# A nanobody against a bacterial zinc ribbon protein

The target was a putative zinc ribbon domain-containing protein from bacteria, possibly a single domain of it. The site was a largely hydrophobic helical surface bordered by loops. Every structure and outcome here was computed, and none was tested experimentally.

Target sequence: MDFCQSCGMPLENPGDHGTGSDGGIDNDYWCHCLVAGRFTEPDITMEEMIDKVVGYMENHADIPKGQARPMLVTFMPTLKRWKGEGYFPPTLKHKN

Starting nanobody: EVQLVESGGGLVQAGGSLRLSCVASGITSSLEFMAWYRQPPGNERDWVATIFDDRTLYADSVKGRFTVSRDNAKNTLYLQMNSLEPEDTATYYCWDYKRMIWGQGTLVTVSS

In silico complex, binder last:
Amino acid sequence: MDFCQSCGMPLENPGDHGTGSDGGIDNDYWCHCLVAGRFTEPDITMEEMIDKVVGYMENHADIPKGQARPMLVTFMPTLKRWKGEGYFPPTLKHKN
Amino acid sequence: EVQLVESGGGLVQAGGSLRLSCVASGITSSLEFMAWYRQPPGNERDWVATIFDDRTLYADSVKGRFTVSRDNAKNTLYLQMNSLEPEDTATYYCWDYKRMIWGQGTLVTVSS
Repeated sequence: MDFCQSCGMPLENPGDHGTGSDGGIDNDYWCHCLVAGRFTEPDITMEEMIDKVVGYMENHADIPKGQARPMLVTFMPTLKRWKGEGYFPPTLKHKN
Repeated sequence: EVQLVESGGGLVQAGGSLRLSCVASGITSSLEFMAWYRQPPGNERDWVATIFDDRTLYADSVKGRFTVSRDNAKNTLYLQMNSLEPEDTATYYCWDYKRMIWGQGTLVTVSS
């Protein structure tokens, strides 16, 4: 199963996938995270993304309050967007 | 409809080992993103371990002692727990990230 490499959302159906710069289906990202090869929230930090996903899980999953964050703090850095490279804004890497 | 049933809990001496199982029924897809949580007596559920795709992640308190694995042919998630300490005493739950459902729990008691 594929998971969004930005937010961790499961990518079950073709409509869940984001789009690349050529408009084709992207295999790595959710449709609300990547559009036309660009992140919808290019300046969001990993910590801010963790906050959003924690809120989603606590509101839509039967997870006790405060119990999603420890897993997500460990999980989120393993995703392509945040894995070492994701802590450096893409614009900084491109400009150098 | 997916149901998760944990088993393998029991009483064990400190320093001992135990293997927990979580069997999923009603599965229409593989167990690709699964986690173990535990609830110590009188406390909230704490995250223990996660397996997704070919990766595993662990809480600092269990690293090097616990190993999560799965057998997709049997729709079963495992937690191998070694070098158990009294602080590992808890009800252990498996959780399916995709479906956001919990198992019923299995009690592990570690005596000193």

Numbering runs sequentially along each chain and follows no antibody scheme. Initially, the nanobody's CDR1 and CDR2 lay against the target helix bearing Met71, Thr74, Phe75 and Thr78. CDR3 reached target Phe3, Pro10 and Met57, while the framework met target Pro64 and Gln67. A script chose the replacements, all in the nanobody, building each variant on the best design so far, the parent.

## The CDR loops around target Phe75

The first variant changed phenylalanine 33 to histidine, arginine 55 to lysine and tyrosine 97 to phenylalanine. Against the parent, predicted binding gave the parent a large advantage. Phe33 in CDR1 had packed on target Phe3, Met71 and Phe75. Arg55 in CDR2 and Tyr97 in CDR3 had hydrogen-bonded to the backbone of target Thr78 and Gly8, respectively. No reliable pose emerged, so the loss could not be traced to one replacement.

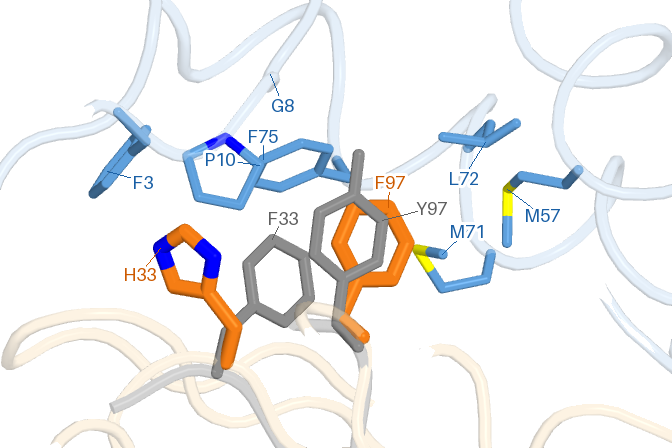
Tyrosine 97 to phenylalanine and phenylalanine 33 to histidine near target Phe3, Gly8, Met71 and Phe75, with old side chains gray, new ones orange and target residues blue. Throughout, dashed lines are the polar contacts of just the one model drawn; the text counts only contacts that most of the models share.

What glutamate 32 to aspartate with phenylalanine 33 to leucine did to predicted binding was essentially nothing. The smaller Leu33 kept target Met71 and Phe75 but lost Phe3. Its CDR1 neighbor, which as glutamate had only grazed target Asp2, now packed on Met1 and Phe3, perhaps compensating.

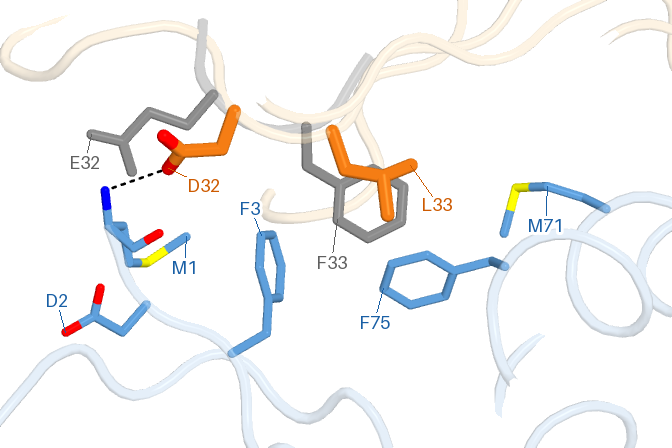
Phenylalanine 33 to leucine and glutamate 32 to aspartate, with target Met1, Asp2, Phe3, Met71 and Phe75.

My read on phenylalanine 52 to glycine with leucine 57 to histidine, both in CDR2, was probably no real difference in predicted affinity. Gly52 gave up the ring's contact with target Phe75, and His57 kept only Thr74 where leucine had also reached Phe75 and Thr78. Either those contacts were worth little, or new packing elsewhere, including Glu32 on target Phe3, offset them.

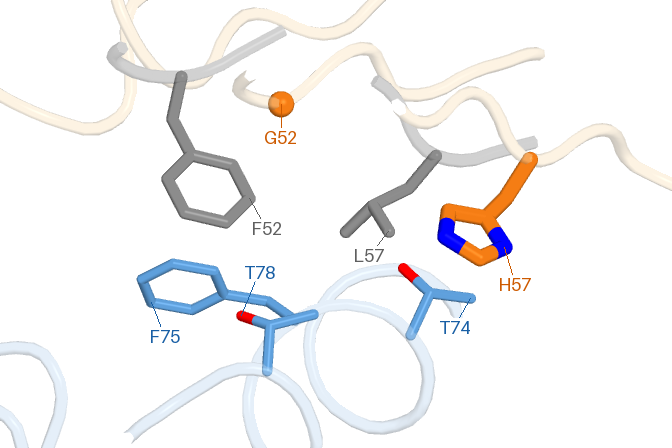
Leucine 57 to histidine and phenylalanine 52 to glycine, with target Thr74, Phe75 and Thr78.

In the variant with arginine 55 to tryptophan, tyrosine 97 to phenylalanine and methionine 100 to tryptophan, modelled binding was greatly diminished. Met100 in CDR3 had rested on target Tyr56 and Ala61. There was no trustworthy pose to inspect, but like the first variant, this one removed both Arg55 and the Tyr97 hydroxyl, which cast suspicion on those changes.

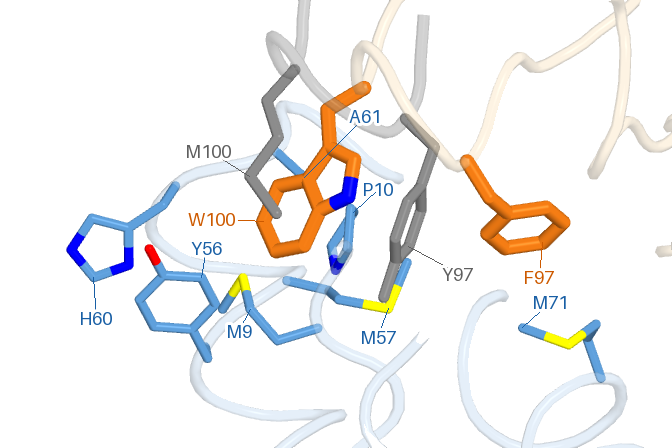
Tyrosine 97 to phenylalanine and methionine 100 to tryptophan, with target Pro10, Tyr56, Met57, Ala61 and Met71.

Phenylalanine 33 to tryptophan with leucine 57 to proline, set against the parent, was a predicted tie. The larger ring kept target Met71 and Phe75 and traded Phe3 for Leu72, while Pro57 touched only Thr74. Position 33 seemed to accept hydrophobic side chains of quite different sizes.

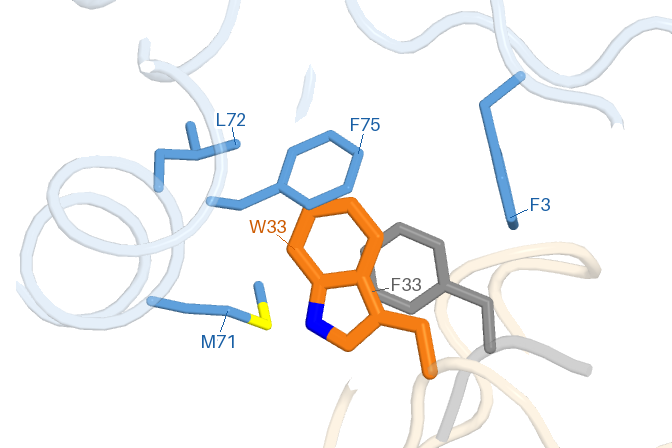
Phenylalanine 33 to tryptophan, with target Phe3, Met71, Leu72 and Phe75.

The effect of phenylalanine 33 to methionine, phenylalanine 52 to aspartate and lysine 98 to phenylalanine was to reduce predicted binding sharply. The variant found no convincing pose. Lys98 in CDR3 had lain against target Glu12, so a complementary charge was removed, while Asp52 brought a charge to a position that had packed on target Phe75. Either could have been costly.

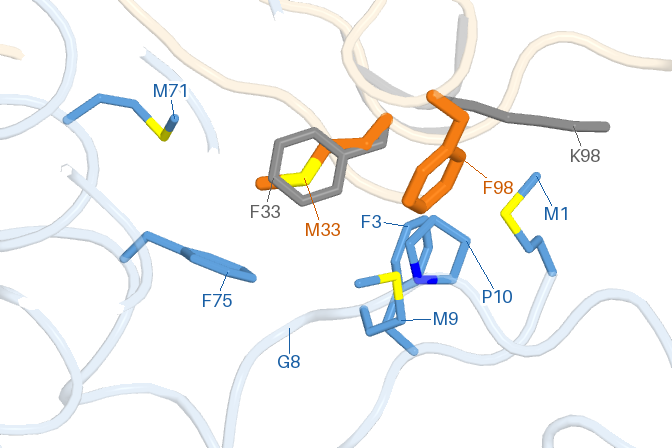
Lysine 98 to phenylalanine and phenylalanine 33 to methionine, laid onto the parent's pose near target Phe3, Pro10, Met71 and Phe75.

I read phenylalanine 33 to leucine with tyrosine 58 to arginine as probably no real change in computed affinity. Leu33 again held target Met71 and Phe75, with Glu32 taking over Phe3. Position 58 in CDR2 made no lasting contact as either residue.

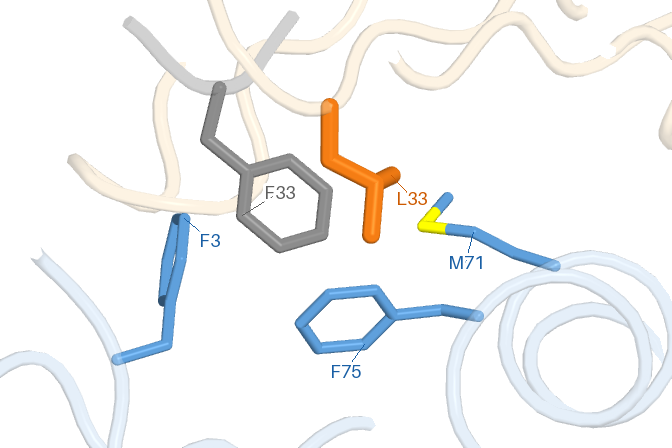
Phenylalanine 33 to leucine, with target Phe3, Met71 and Phe75.

With phenylalanine 52 to methionine, arginine 55 to histidine and tyrosine 58 to lysine, predicted binding was diminished. Met52 still packed on target Phe75, and Lys58 stayed clear of the target. The shorter His55 lost the hydrogen bond to target Thr78, and Leu57 slipped off that threonine too. Losing arginine's reach was the likeliest cause, though it was not isolated.

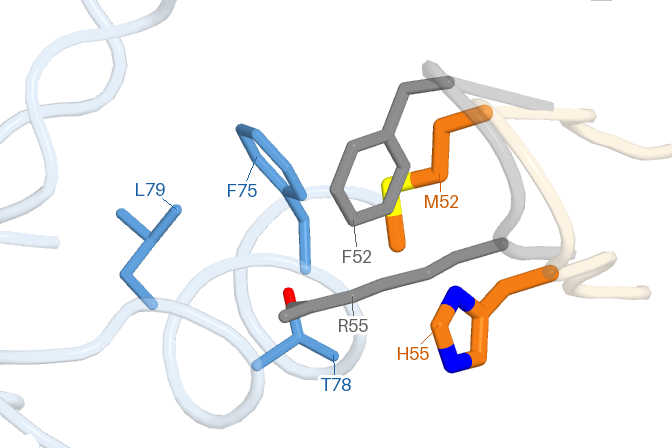
Phenylalanine 52 to methionine and arginine 55 to histidine, with target Phe75, Thr78 and Leu79.

Phenylalanine 33 to leucine with leucine 57 to phenylalanine, against the parent, gave the predicted advantage to the variant, which became the new parent. Leu33 packed on target Met71 and Phe75, and Phe57 on Thr74 alone. Since Leu33 had previously featured in ties, Phe57 or the pairing probably mattered. The contacts did not explain the gain: the accompanying shifts, such as framework Glu44 onto target Pro64, had also appeared in ties.

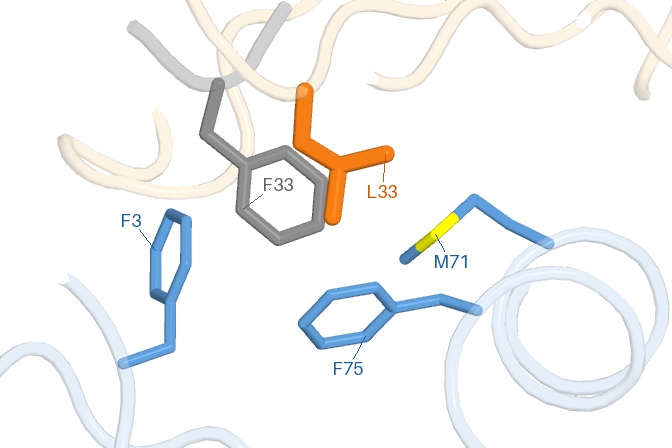
Phenylalanine 33 to leucine beside target Phe3, Met71 and Phe75.

## CDR3 between target Gly8 and Met71

What glutamate 32 to aspartate with tyrosine 97 to valine did to modelled binding was reduce it greatly. In this parent, Tyr97 packed on target Phe3, Met57, Met71 and Phe75 and hydrogen-bonded to Gly8. Valine retained only Met71. Asp32 also withdrew from target Asp2 and Phe3, but it had been tolerated earlier, so I inferred that losing the tyrosine did most of the harm.

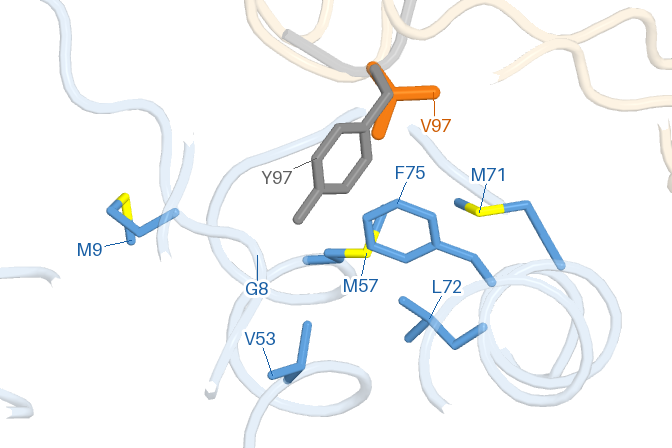
Tyrosine 97 to valine, with target Gly8, Met57, Met71 and Phe75.

My read on phenylalanine 52 to alanine with tyrosine 97 to glutamine was a probable loss in predicted affinity. Ala52 kept target Phe3 and Phe75, losing Thr78. Gln97 merely brushed target Pro10, Met57 and Met71 and made no bond to Gly8. A flexible amide apparently could not stand in for a flat ring tipped with a hydroxyl.

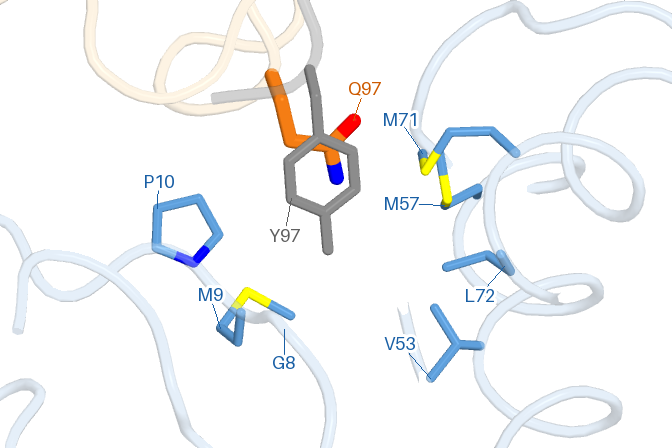
Tyrosine 97 to glutamine, with target Gly8, Pro10, Met57 and Met71.

## CDR2 over target Thr74

In the variant with threonine 56 to isoleucine and phenylalanine 57 to glycine, predicted binding was enhanced, and both replacements were carried forward. Position 56 had made no steady contact, and Phe57 had packed on target Thr74, which both new residues only skimmed. However, Thr50 and Arg55 now packed on that threonine. Removing the ring may have let the loop settle closer, though Ile56 could also have contributed.

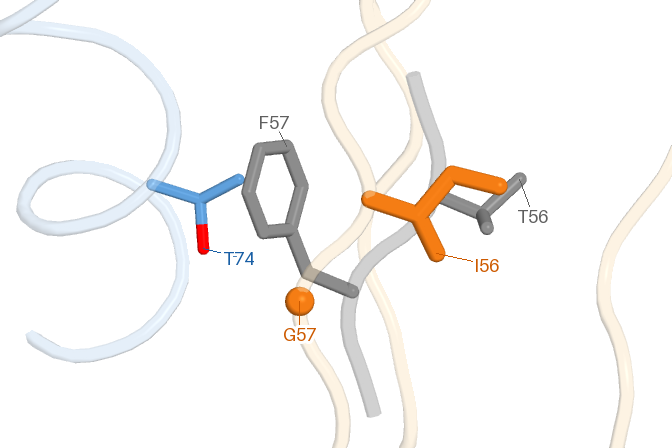
Phenylalanine 57 to glycine and threonine 56 to isoleucine, with target Thr74.

Threonine 50 to glycine with glycine 57 to tyrosine, against this parent, left the parent far ahead in predicted binding. No dependable pose formed. Thr50 had packed on target Met71 and Thr74, which a glycine could hardly match, and tyrosine restored bulk where Gly57 had skimmed Thr74. Because an aromatic at 57 had been acceptable before, I suspected the loss of Thr50 more.

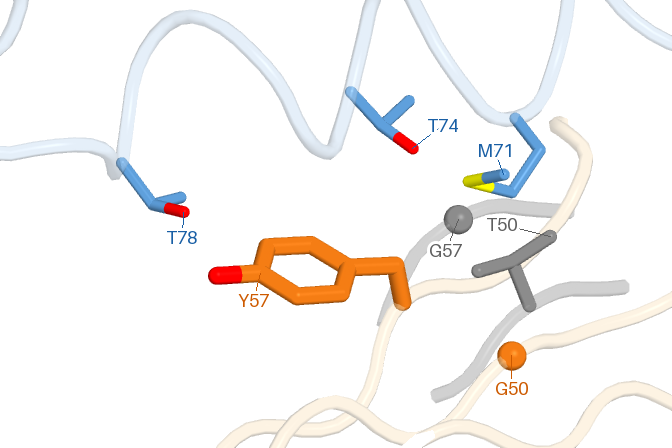
Threonine 50 to glycine and glycine 57 to tyrosine, with target Met71, Thr74 and Thr78.

## The acidic rim and the patch around target Ile63

The effect of glutamate 32 to lysine, aspartate 53 to arginine and tryptophan 95 to tyrosine was to improve predicted binding, making this variant the parent. Glu32 had sat close to the like charge of target Asp2, whereas Lys32 formed a salt bridge with it and kept Phe3. Tyr95 in CDR3 retained tryptophan's packing on target Met57, Ile63 and Met71, losing Ala61. Position 53 in CDR2 made no steady contact either way. The charge reversal at 32 offered the clearest chemical rationale.

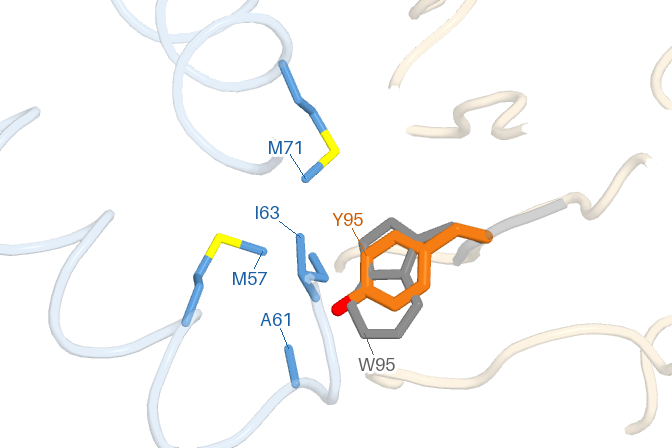
Tryptophan 95 to tyrosine, with target Met57, Ala61, Ile63 and Met71.

I read lysine 32 to glutamate with tyrosine 95 to tryptophan as a probable loss in computed affinity. Glu32 again faced the negative charge of target Asp2, and Trp95 packed on Ala61 and Ile63 but left Met57 and Met71. Since Arg53 remained, this double reversion pointed to Lys32, Tyr95 or both as contributors, without separating them.

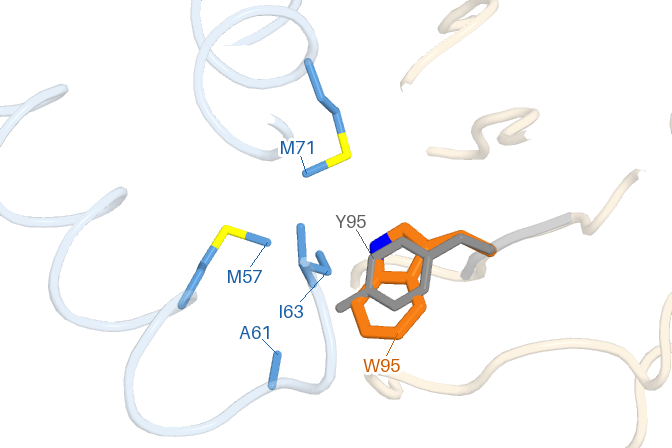
Tyrosine 95 to tryptophan, with target Met57, Ala61, Ile63 and Met71.

With tyrosine 95 to arginine and methionine 100 to tyrosine, modelled binding was greatly diminished. Arg95 hydrogen-bonded to the backbone of target Ala61 and kept Ile63, but abandoned Met57 and Met71. Tyr100 packed on target Pro10 and Ala61, where methionine had made only glancing contacts. Framework packing on target Pro64 and Gln67 also loosened. New polar contacts evidently did not make up for these losses, perhaps because a charged side chain suited the methionine-rich patch poorly.

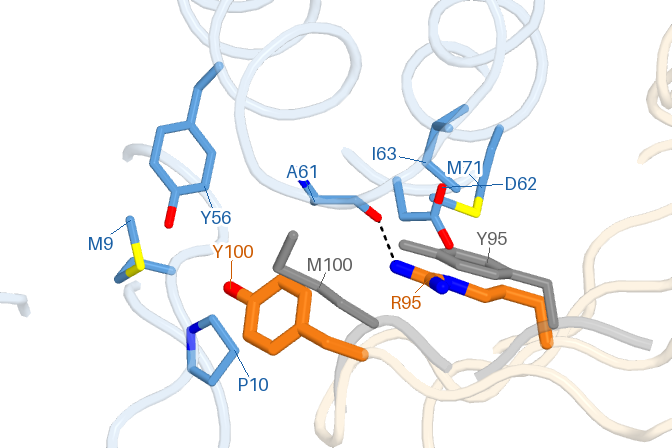
Tyrosine 95 to arginine and methionine 100 to tyrosine, with target Pro10, Ala61, Ile63 and Met71.

Phenylalanine 52 to tyrosine with lysine 98 to arginine, against the parent, was a tie in predicted binding, so the parent stayed. Tyr52 preserved the packing on target Phe3, Phe75 and Thr78. Arg98 kept target Phe3 and Pro10 and turned lysine's contact with Glu12 into a salt bridge, with no evident benefit.

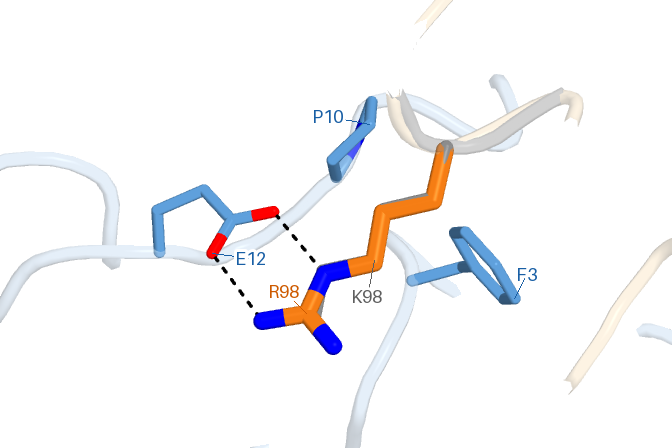
Lysine 98 to arginine, with target Phe3, Pro10 and Glu12.

## What the target wants

The best design carried Lys32, Leu33, Arg53, Ile56, Gly57 and Tyr95. It had a confidently modelled interface and was predicted to bind far better than the starting nanobody.

Final sequence: EVQLVESGGGLVQAGGSLRLSCVASGITSSLKLMAWYRQPPGNERDWVATIFRDRIGYADSVKGRFTVSRDNAKNTLYLQMNSLEPEDTATYYCYDYKRMIWGQGTLVTVSS

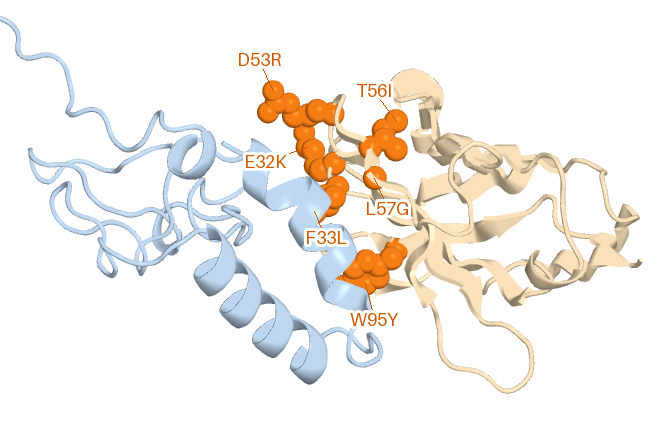
The final complex, with the target pale blue, the nanobody pale orange and the side chains that differ from the start as orange spheres.

The predictions favored aromatic CDR3 residues over the target's hydrophobic center: Tyr95 on Met57, Ile63 and Met71, and Tyr97 spanning Phe3, Met57, Met71 and Phe75 while bonding to the Gly8 backbone. Every variant replacing Tyr97 fared worse, though each carried other changes.

Along the target helix, they favored a hydrophobic residue at nanobody position 33, Thr50 and Arg55 against target Thr74, and Gly57 paired with Ile56. Position 52 tolerated both a ring and glycine. At the rim, they favored positive side chains at 32 and 98, facing target Asp2 and Glu12. Framework Tyr37, Glu44, Arg45, Trp47 and Trp102, never varied, held the target stretch from Ala61 to Pro70.

On these predictions, the things to avoid were an acid facing target Asp2, charge at nanobody positions 52 or 95, and removal of Thr50, Arg55 or Tyr97, all inferred from replacements made in combination.